The target was a bacterial YafQ family toxin from a type II toxin-antitoxin system.

Target sequence: MLTPEKSTQFKRDQRKAEKQGKDFAKLRDVIKLLLEEKPLPQKCVDHLLSGNWKGYRDCHIENDWVLIYKIDKSQKVLLLQRLGSHAELFG

Starting minibinder sequence: DEKEIEEFIDYVVKTYKELVSSGQKDEEAIKNFMREIYKIFFGNKEGPDEVFDEIWKRAMEKIKAQ

The predicted pose of the binder on its target:
Amino acid sequence: MLTPEKSTQFKRDQRKAEKQGKDFAKLRDVIKLLLEEKPLPQKCVDHLLSGNWKGYRDCHIENDWVLIYKIDKSQKVLLLQRLGSHAELFG
Amino acid sequence: DEKEIEEFIDYVVKTYKELVSSGQKDEEAIKNFMREIYKIFFGNKEGPDEVFDEIWKRAMEKIKAQ
């Protein structure tokens, strides 16, 4: 299993999502799969990012609720970088 | 919230069994790993370490009862 880490921005994003009433059960289900290095369901549209996000991945927890993360396989770390809407993360 | 805690206890039980069957022998290492996951799942709203320690105790009791 990977070791999870949160960025400072992810901590803020998480608090914002809590105030928005987001369904954290869905987020926890996705994080469990990532920690176990299991494939995400196709509906998550998990994919590599480019440009300013080179090396990071994007997956959809649900419509317009996105997790940006990175896996460092050499150190066995799952970095949770950002959590939010497309506008919040890419706008 | 009690439903979410019970689900996490079951996740600890499942993960403990998987790690032990994969050769992990250091129970304190498993506990520390699960503590970090708890902090991620429940955010910065987690209380003192006593909440996680109770979760861990309940998970170990479930394992021994099986």

All structures here were computed, and every effect on binding is a prediction drawn from them, not a measurement.

The replacement F33Y on the binder likely favored complex formation. In helix 2, F33 had rested against target M1. Tyrosine kept that contact and added a hydrogen bond to the backbone of target L2, suggesting that its hydroxyl gave the ring a polar anchor on the target's N-terminal loop. Nearby, binder L19 took over from T15 in packing against M1. This candidate became the baseline, the design on which further replacements were made and judged.

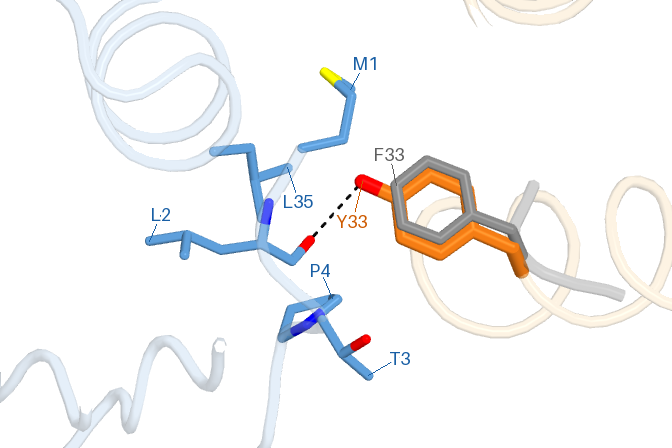
Binder F33Y beside target M1, L2, T3, P4 and L35, with the old side chain in gray, the new one in orange and target residues in blue. These views use one predicted model apiece and draw its polar contacts as dashes; the text counts only contacts that most of the models share.

With F41D on the binder, predicted affinity decreased sharply relative to the baseline. F41, in helix 2, had lain against R28, I31 and K32 of a target helix, whereas the aspartate variant could not be placed reliably on the target. Although arginine and lysine end in positive charges, their long stems are nonpolar. Together with I31 they probably formed a greasy surface that a short carboxylate could not cover. F41 was kept.

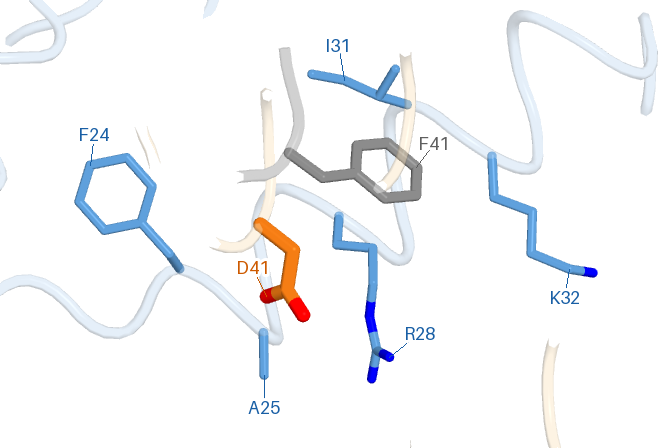
Binder F41D with target F24, A25, R28, I31 and K32.

The I40A variant was predicted to bind about as well as the baseline. In helix 2, I40 had touched target P4, K6 and L80, and its backbone had hydrogen-bonded to target Q14. Alanine retained the P4 contact and made a backbone hydrogen bond to K6 instead. Binder T15 also met target M1, and binder F42 met target R28, perhaps offsetting the lost bulk. With no clear gain, the baseline retained I40.

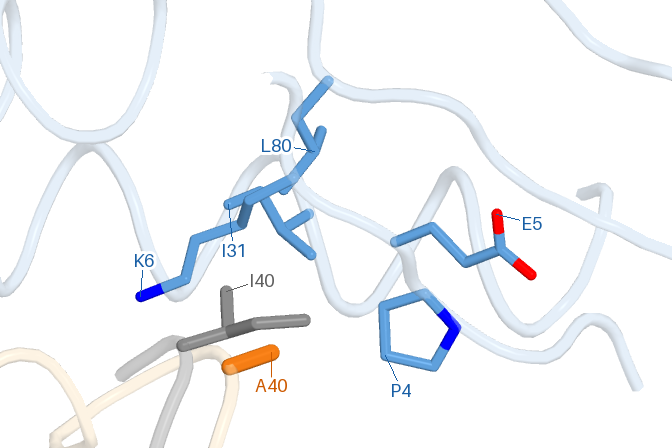
Binder I40A with target P4, E5, K6, I31 and L80.

E4D, in binder helix 1, likely left complex formation about unchanged. Both glutamate and aspartate formed a salt bridge with target R28, so the flexible arginine apparently accommodated an acid shorter by one methylene group. The replacement was not carried forward.

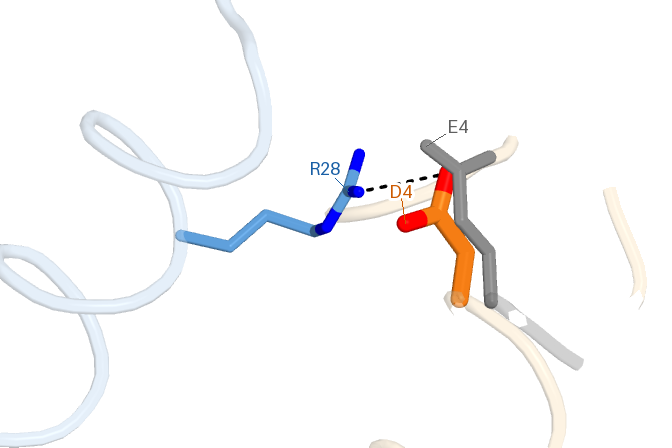
Binder E4D beside target R28.

The next candidate carried F41N, and its computed affinity fell far below the baseline's. With the helix 2 ring no longer available to cover target R28, I31 and K32, no dependable bound arrangement emerged. Asparagine resembles aspartate in size but is neutral, which suggested that the two shared a lack of nonpolar bulk and that charge alone was not the problem. The baseline stood.

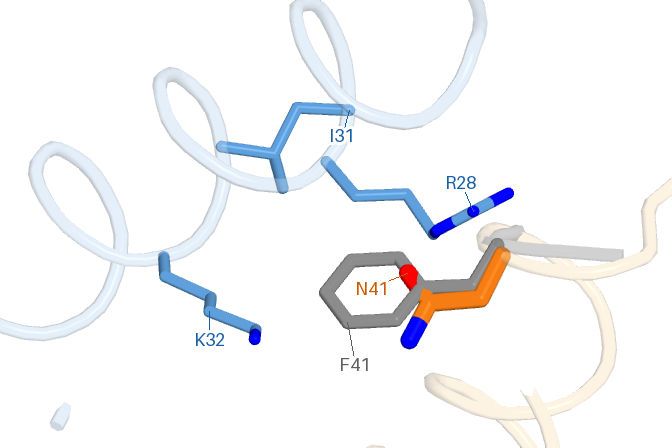
Binder F41N, laid onto the baseline's pose, with target R28, I31 and K32.

The F41W variant was predicted to be a weaker binder than the baseline. Tryptophan still lay against target R28 and K32 and made a backbone hydrogen bond to R28, but it lost the contact with I31. New packing of binder T15 on target M1 and binder Y33 on target T3 did not compensate. A larger aromatic was thus tolerated better than the small polar residues, though phenylalanine seemed better shaped to reach I31 and was retained.

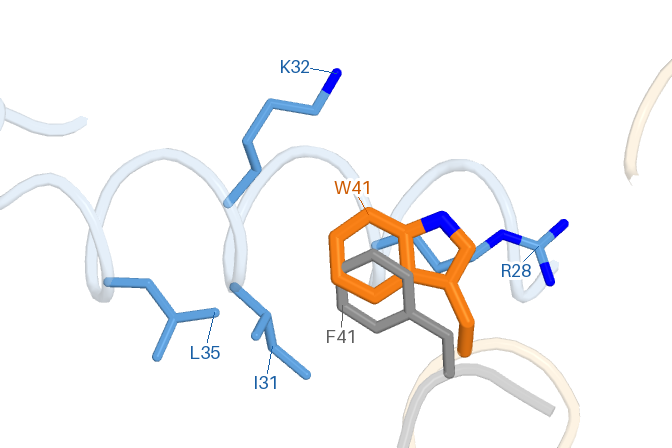
Binder F41W with target R28, I31, K32 and L35.

Y11F, in binder helix 1, likely disfavored complex formation. Either ring rested on target K32, but in the variant binder L19 lost touch with target M1, and binder I40 with target L80. No hydrogen bond to the target had been seen for the tyrosine hydroxyl, so the local contacts did not explain its value. Y11 stayed.

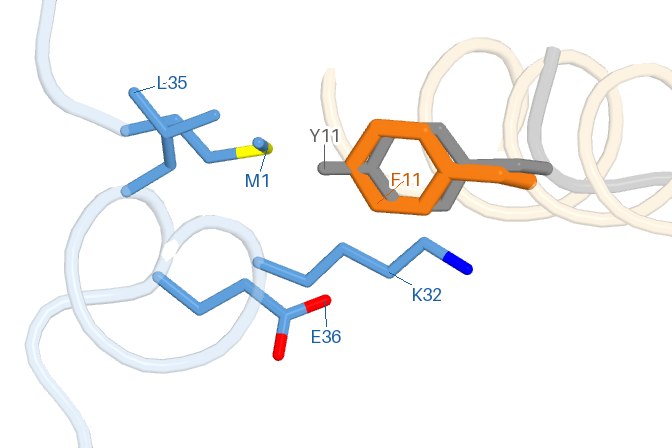
Binder Y11F with target M1, K32, L35 and E36.

With Y11Q on the binder, modeled affinity dropped steeply relative to the baseline. Tyrosine had leaned on target K32, while the glutamine variant had no well-defined position on the target. Glutamine can form hydrogen bonds but offers no broad, flat face to a lysine stem. Set beside the milder loss with phenylalanine, this implied that the ring mattered more than the hydroxyl. The candidate was set aside.

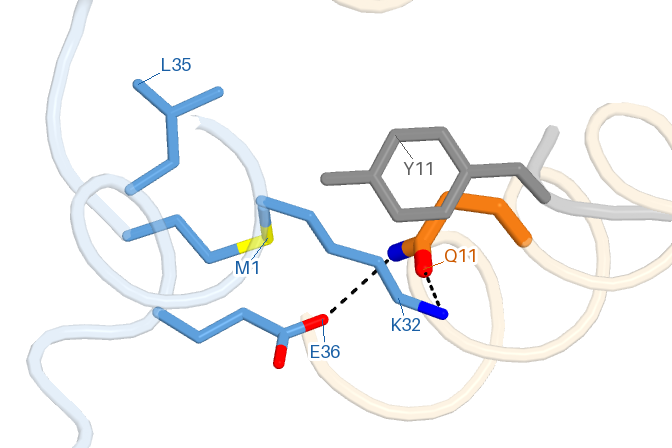
Binder Y11Q with target M1, K32, L35 and E36.

The F42A variant was expected to bind far more weakly than the baseline. F42, in helix 2, had only grazed target E18 and R28, yet trimming it to alanine left no credible model of the complex. Such light contacts did not account for so large a loss. The ring may have supported the binder's own fold or held neighboring F41 in position. F42 was kept.

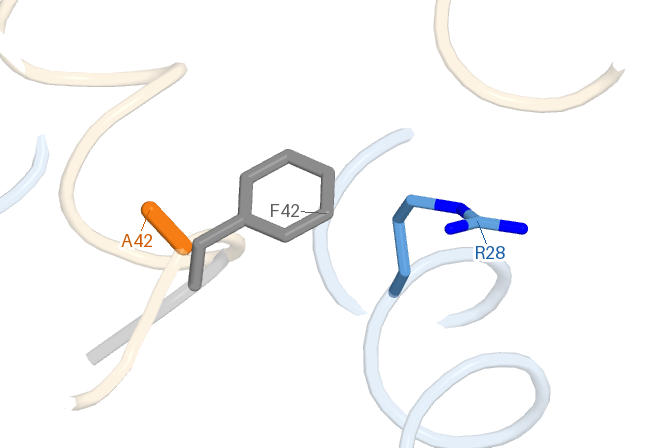
Binder F42A beside target R28.

T15V, in binder helix 1, likely favored complex formation. In the baseline, threonine had merely brushed target M1, whereas valine packed against it, and binder F42 also settled onto target R28. Valine has nearly the shape of threonine, with a methyl in place of the hydroxyl, and probably made a better partner for the nonpolar methionine. V15 joined Y33 in the baseline.

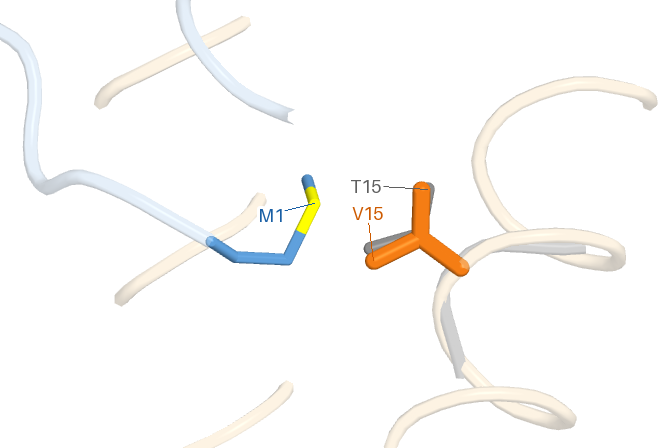
Binder T15V beside target M1.

With E36Y in binder helix 2, predicted affinity increased relative to the baseline. The glutamate had made no lasting contact with the target. Tyrosine lay across target T3 and P4 and hydrogen-bonded to the P4 backbone, plausibly extending the interface along this strand, since aromatic rings pair well with proline.

Elsewhere, binder E7 gained salt bridges to target R28 and K32 while approaching the like-charged target D29. Binder I40 gave up its packing on target L80 and its backbone hydrogen bond to target Q14. Y36 was carried forward with V15 and Y33.

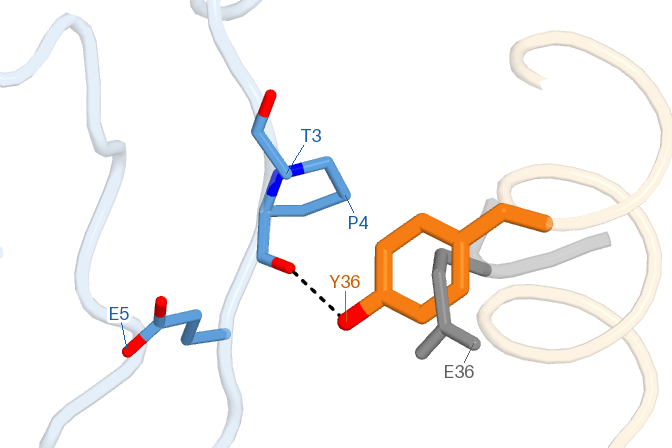
Binder E36Y with target T3, P4 and E5.

The variant combining K14Y and F42D was predicted to be a much weaker binder than the baseline. In helix 1, K14 had formed a salt bridge with target E36 while sitting near the positive target K38. In helix 2, F42 had rested on target R28. The double variant could not be positioned with any certainty. The earlier loss with F42A made removal of that ring a plausible cause, but this candidate could not separate the two replacements. Neither was adopted from it.

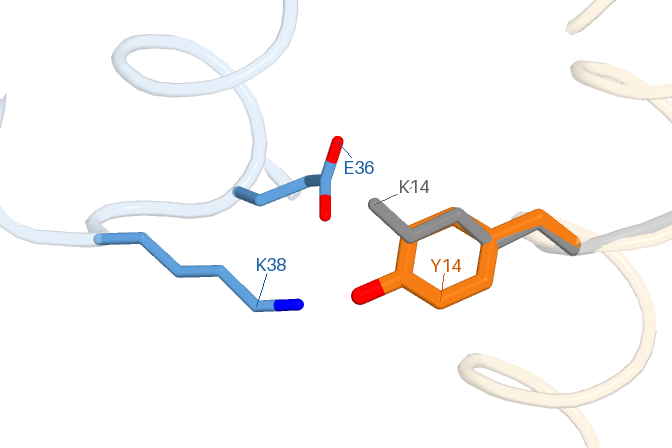
Binder K14Y, with the variant laid onto the baseline's pose, beside target E36 and K38.

I40T likely disfavored complex formation, and strongly so. In this baseline, the helix 2 isoleucine had packed against target P4 and K6 and made a backbone hydrogen bond to K6. With threonine, no trustworthy complex emerged. Because alanine had been tolerated, smaller size alone seemed a poor explanation. A hydroxyl in a nonpolar contact, or threonine's low helix propensity, may have been responsible, although alanine had been tested on an earlier baseline. I40 remained.

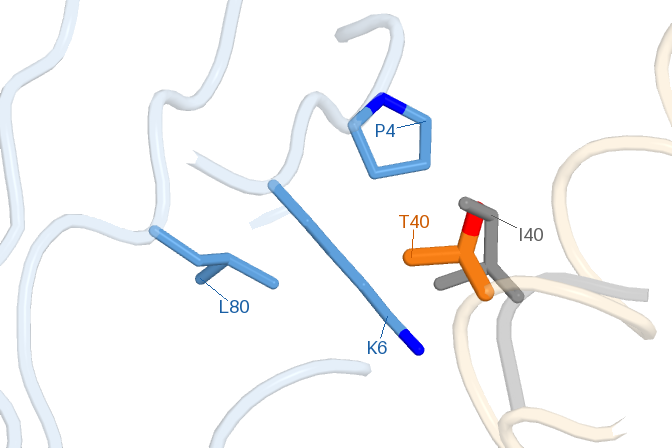
Binder I40T with target P4, K6 and L80.

With E7Y in binder helix 1, computed affinity decreased greatly relative to the baseline. Glutamate had bridged to target R28 and K32, despite the nearby negative charge of target D29. Tyrosine instead packed against K32 and hydrogen-bonded to target E36, and the binder shifted on the target.

In the new arrangement, binder Y11 left K32 for target M1 and the backbone of L2, binder E4 packed against R28, and binder K14 moved away from target E36 and K38, losing its salt bridge. The new contacts apparently did not repay the loss of the original arrangement, and E7 was kept.

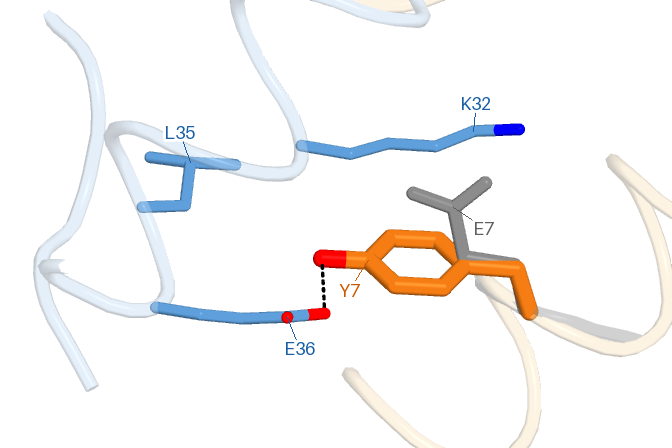
Binder E7Y, with the old binder laid onto the new pose, beside target K32, L35 and E36.

The variant combining K14Y and N44D was predicted to be a stronger binder than the baseline. In helix 1, lysine had paired with target E36 at the price of lying close to target K38. Neutral tyrosine hydrogen-bonded to both and packed against E36. Binder position 44, in a loop, made no persistent target contact as either asparagine or aspartate. Binder E7 lost its salt bridges to target R28 and K32, while binder E18 no longer sat near the like charge of target E36.

The contacts made Y14 a plausible contributor, but neither replacement was tested alone, so the gain belonged to the pair. It also strengthened the suspicion that F42D had caused the loss in the earlier double variant. Both Y14 and D44 entered the baseline.

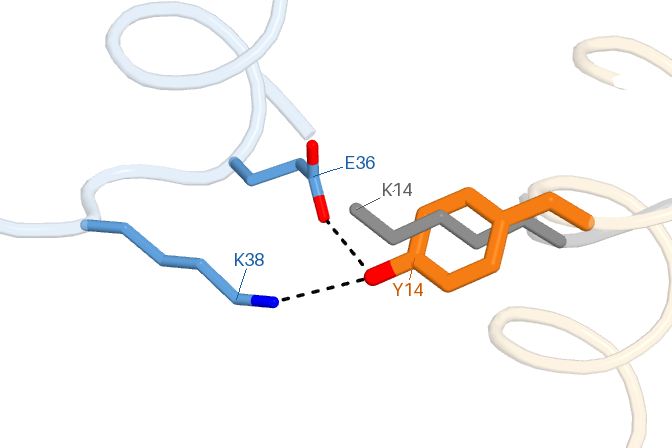
Binder K14Y with target E36 and K38.

Together, I40A and F41T likely disfavored complex formation by a wide margin. These helix 2 neighbors had spanned two parts of the target, with I40 on strand residues P4 and K6 and F41 on helix residues R28, I31 and K32. The variant had no convincing bound orientation. The result fitted the losses seen with other small polar residues at position 41, although a cost from I40A in this baseline could not be excluded. Both replacements were dropped.

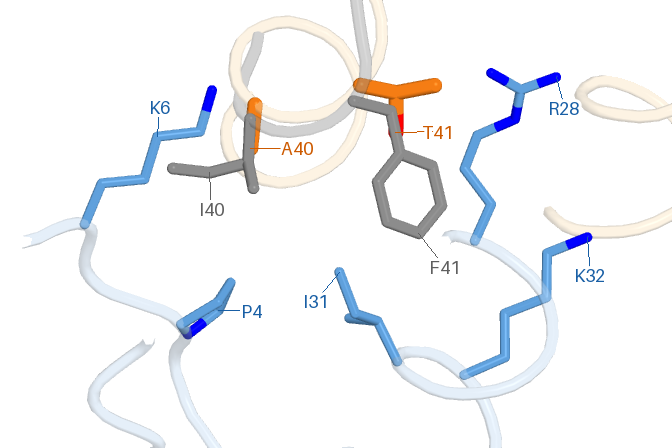
Binder I40A and F41T, laid onto the baseline's pose, with target P4, K6, R28, I31 and K32.

The highest-ranked design of the series carried K14Y, T15V, F33Y, E36Y and N44D. It was predicted to bind far better than the starting design, and its interface was modeled with confidence.

Final sequence: DEKEIEEFIDYVVYVYKELVSSGQKDEEAIKNYMRYIYKIFFGDKEGPDEVFDEIWKRAMEKIKAQ

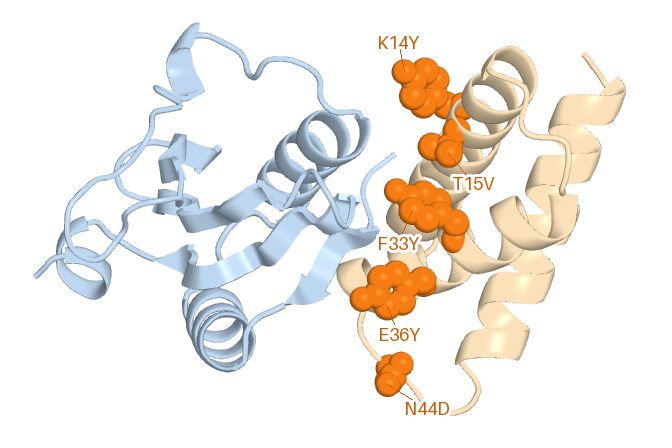
The whole final complex, with the target in pale blue, the binder in pale orange and the side chains that differ from the start as orange spheres.

Against the target helix, the predictions favored aromatic side chains on the binder: phenylalanine at 41 over target R28, I31 and K32, tyrosine at 11 on K32, and phenylalanine at 42 beside R28. Along the target's N-terminal segment, they favored tyrosines at binder positions 33 and 36, each combining packing with a hydrogen bond to the target backbone, and nonpolar valine at 15 against target M1. Binder L19 on target M1, I37 on P4, and I40 on P4 and K6 completed that surface.

Around this core, the predictions accepted either acid at binder position 4 opposite target R28, preferred glutamate to tyrosine at 7, and favored tyrosine at 14 near target E36 and K38 when it came with binder D44. They argued against small polar residues or an oversized ring at 41, removal of the ring at 11 or 42, loss of the hydroxyl at 11, and threonine at 40.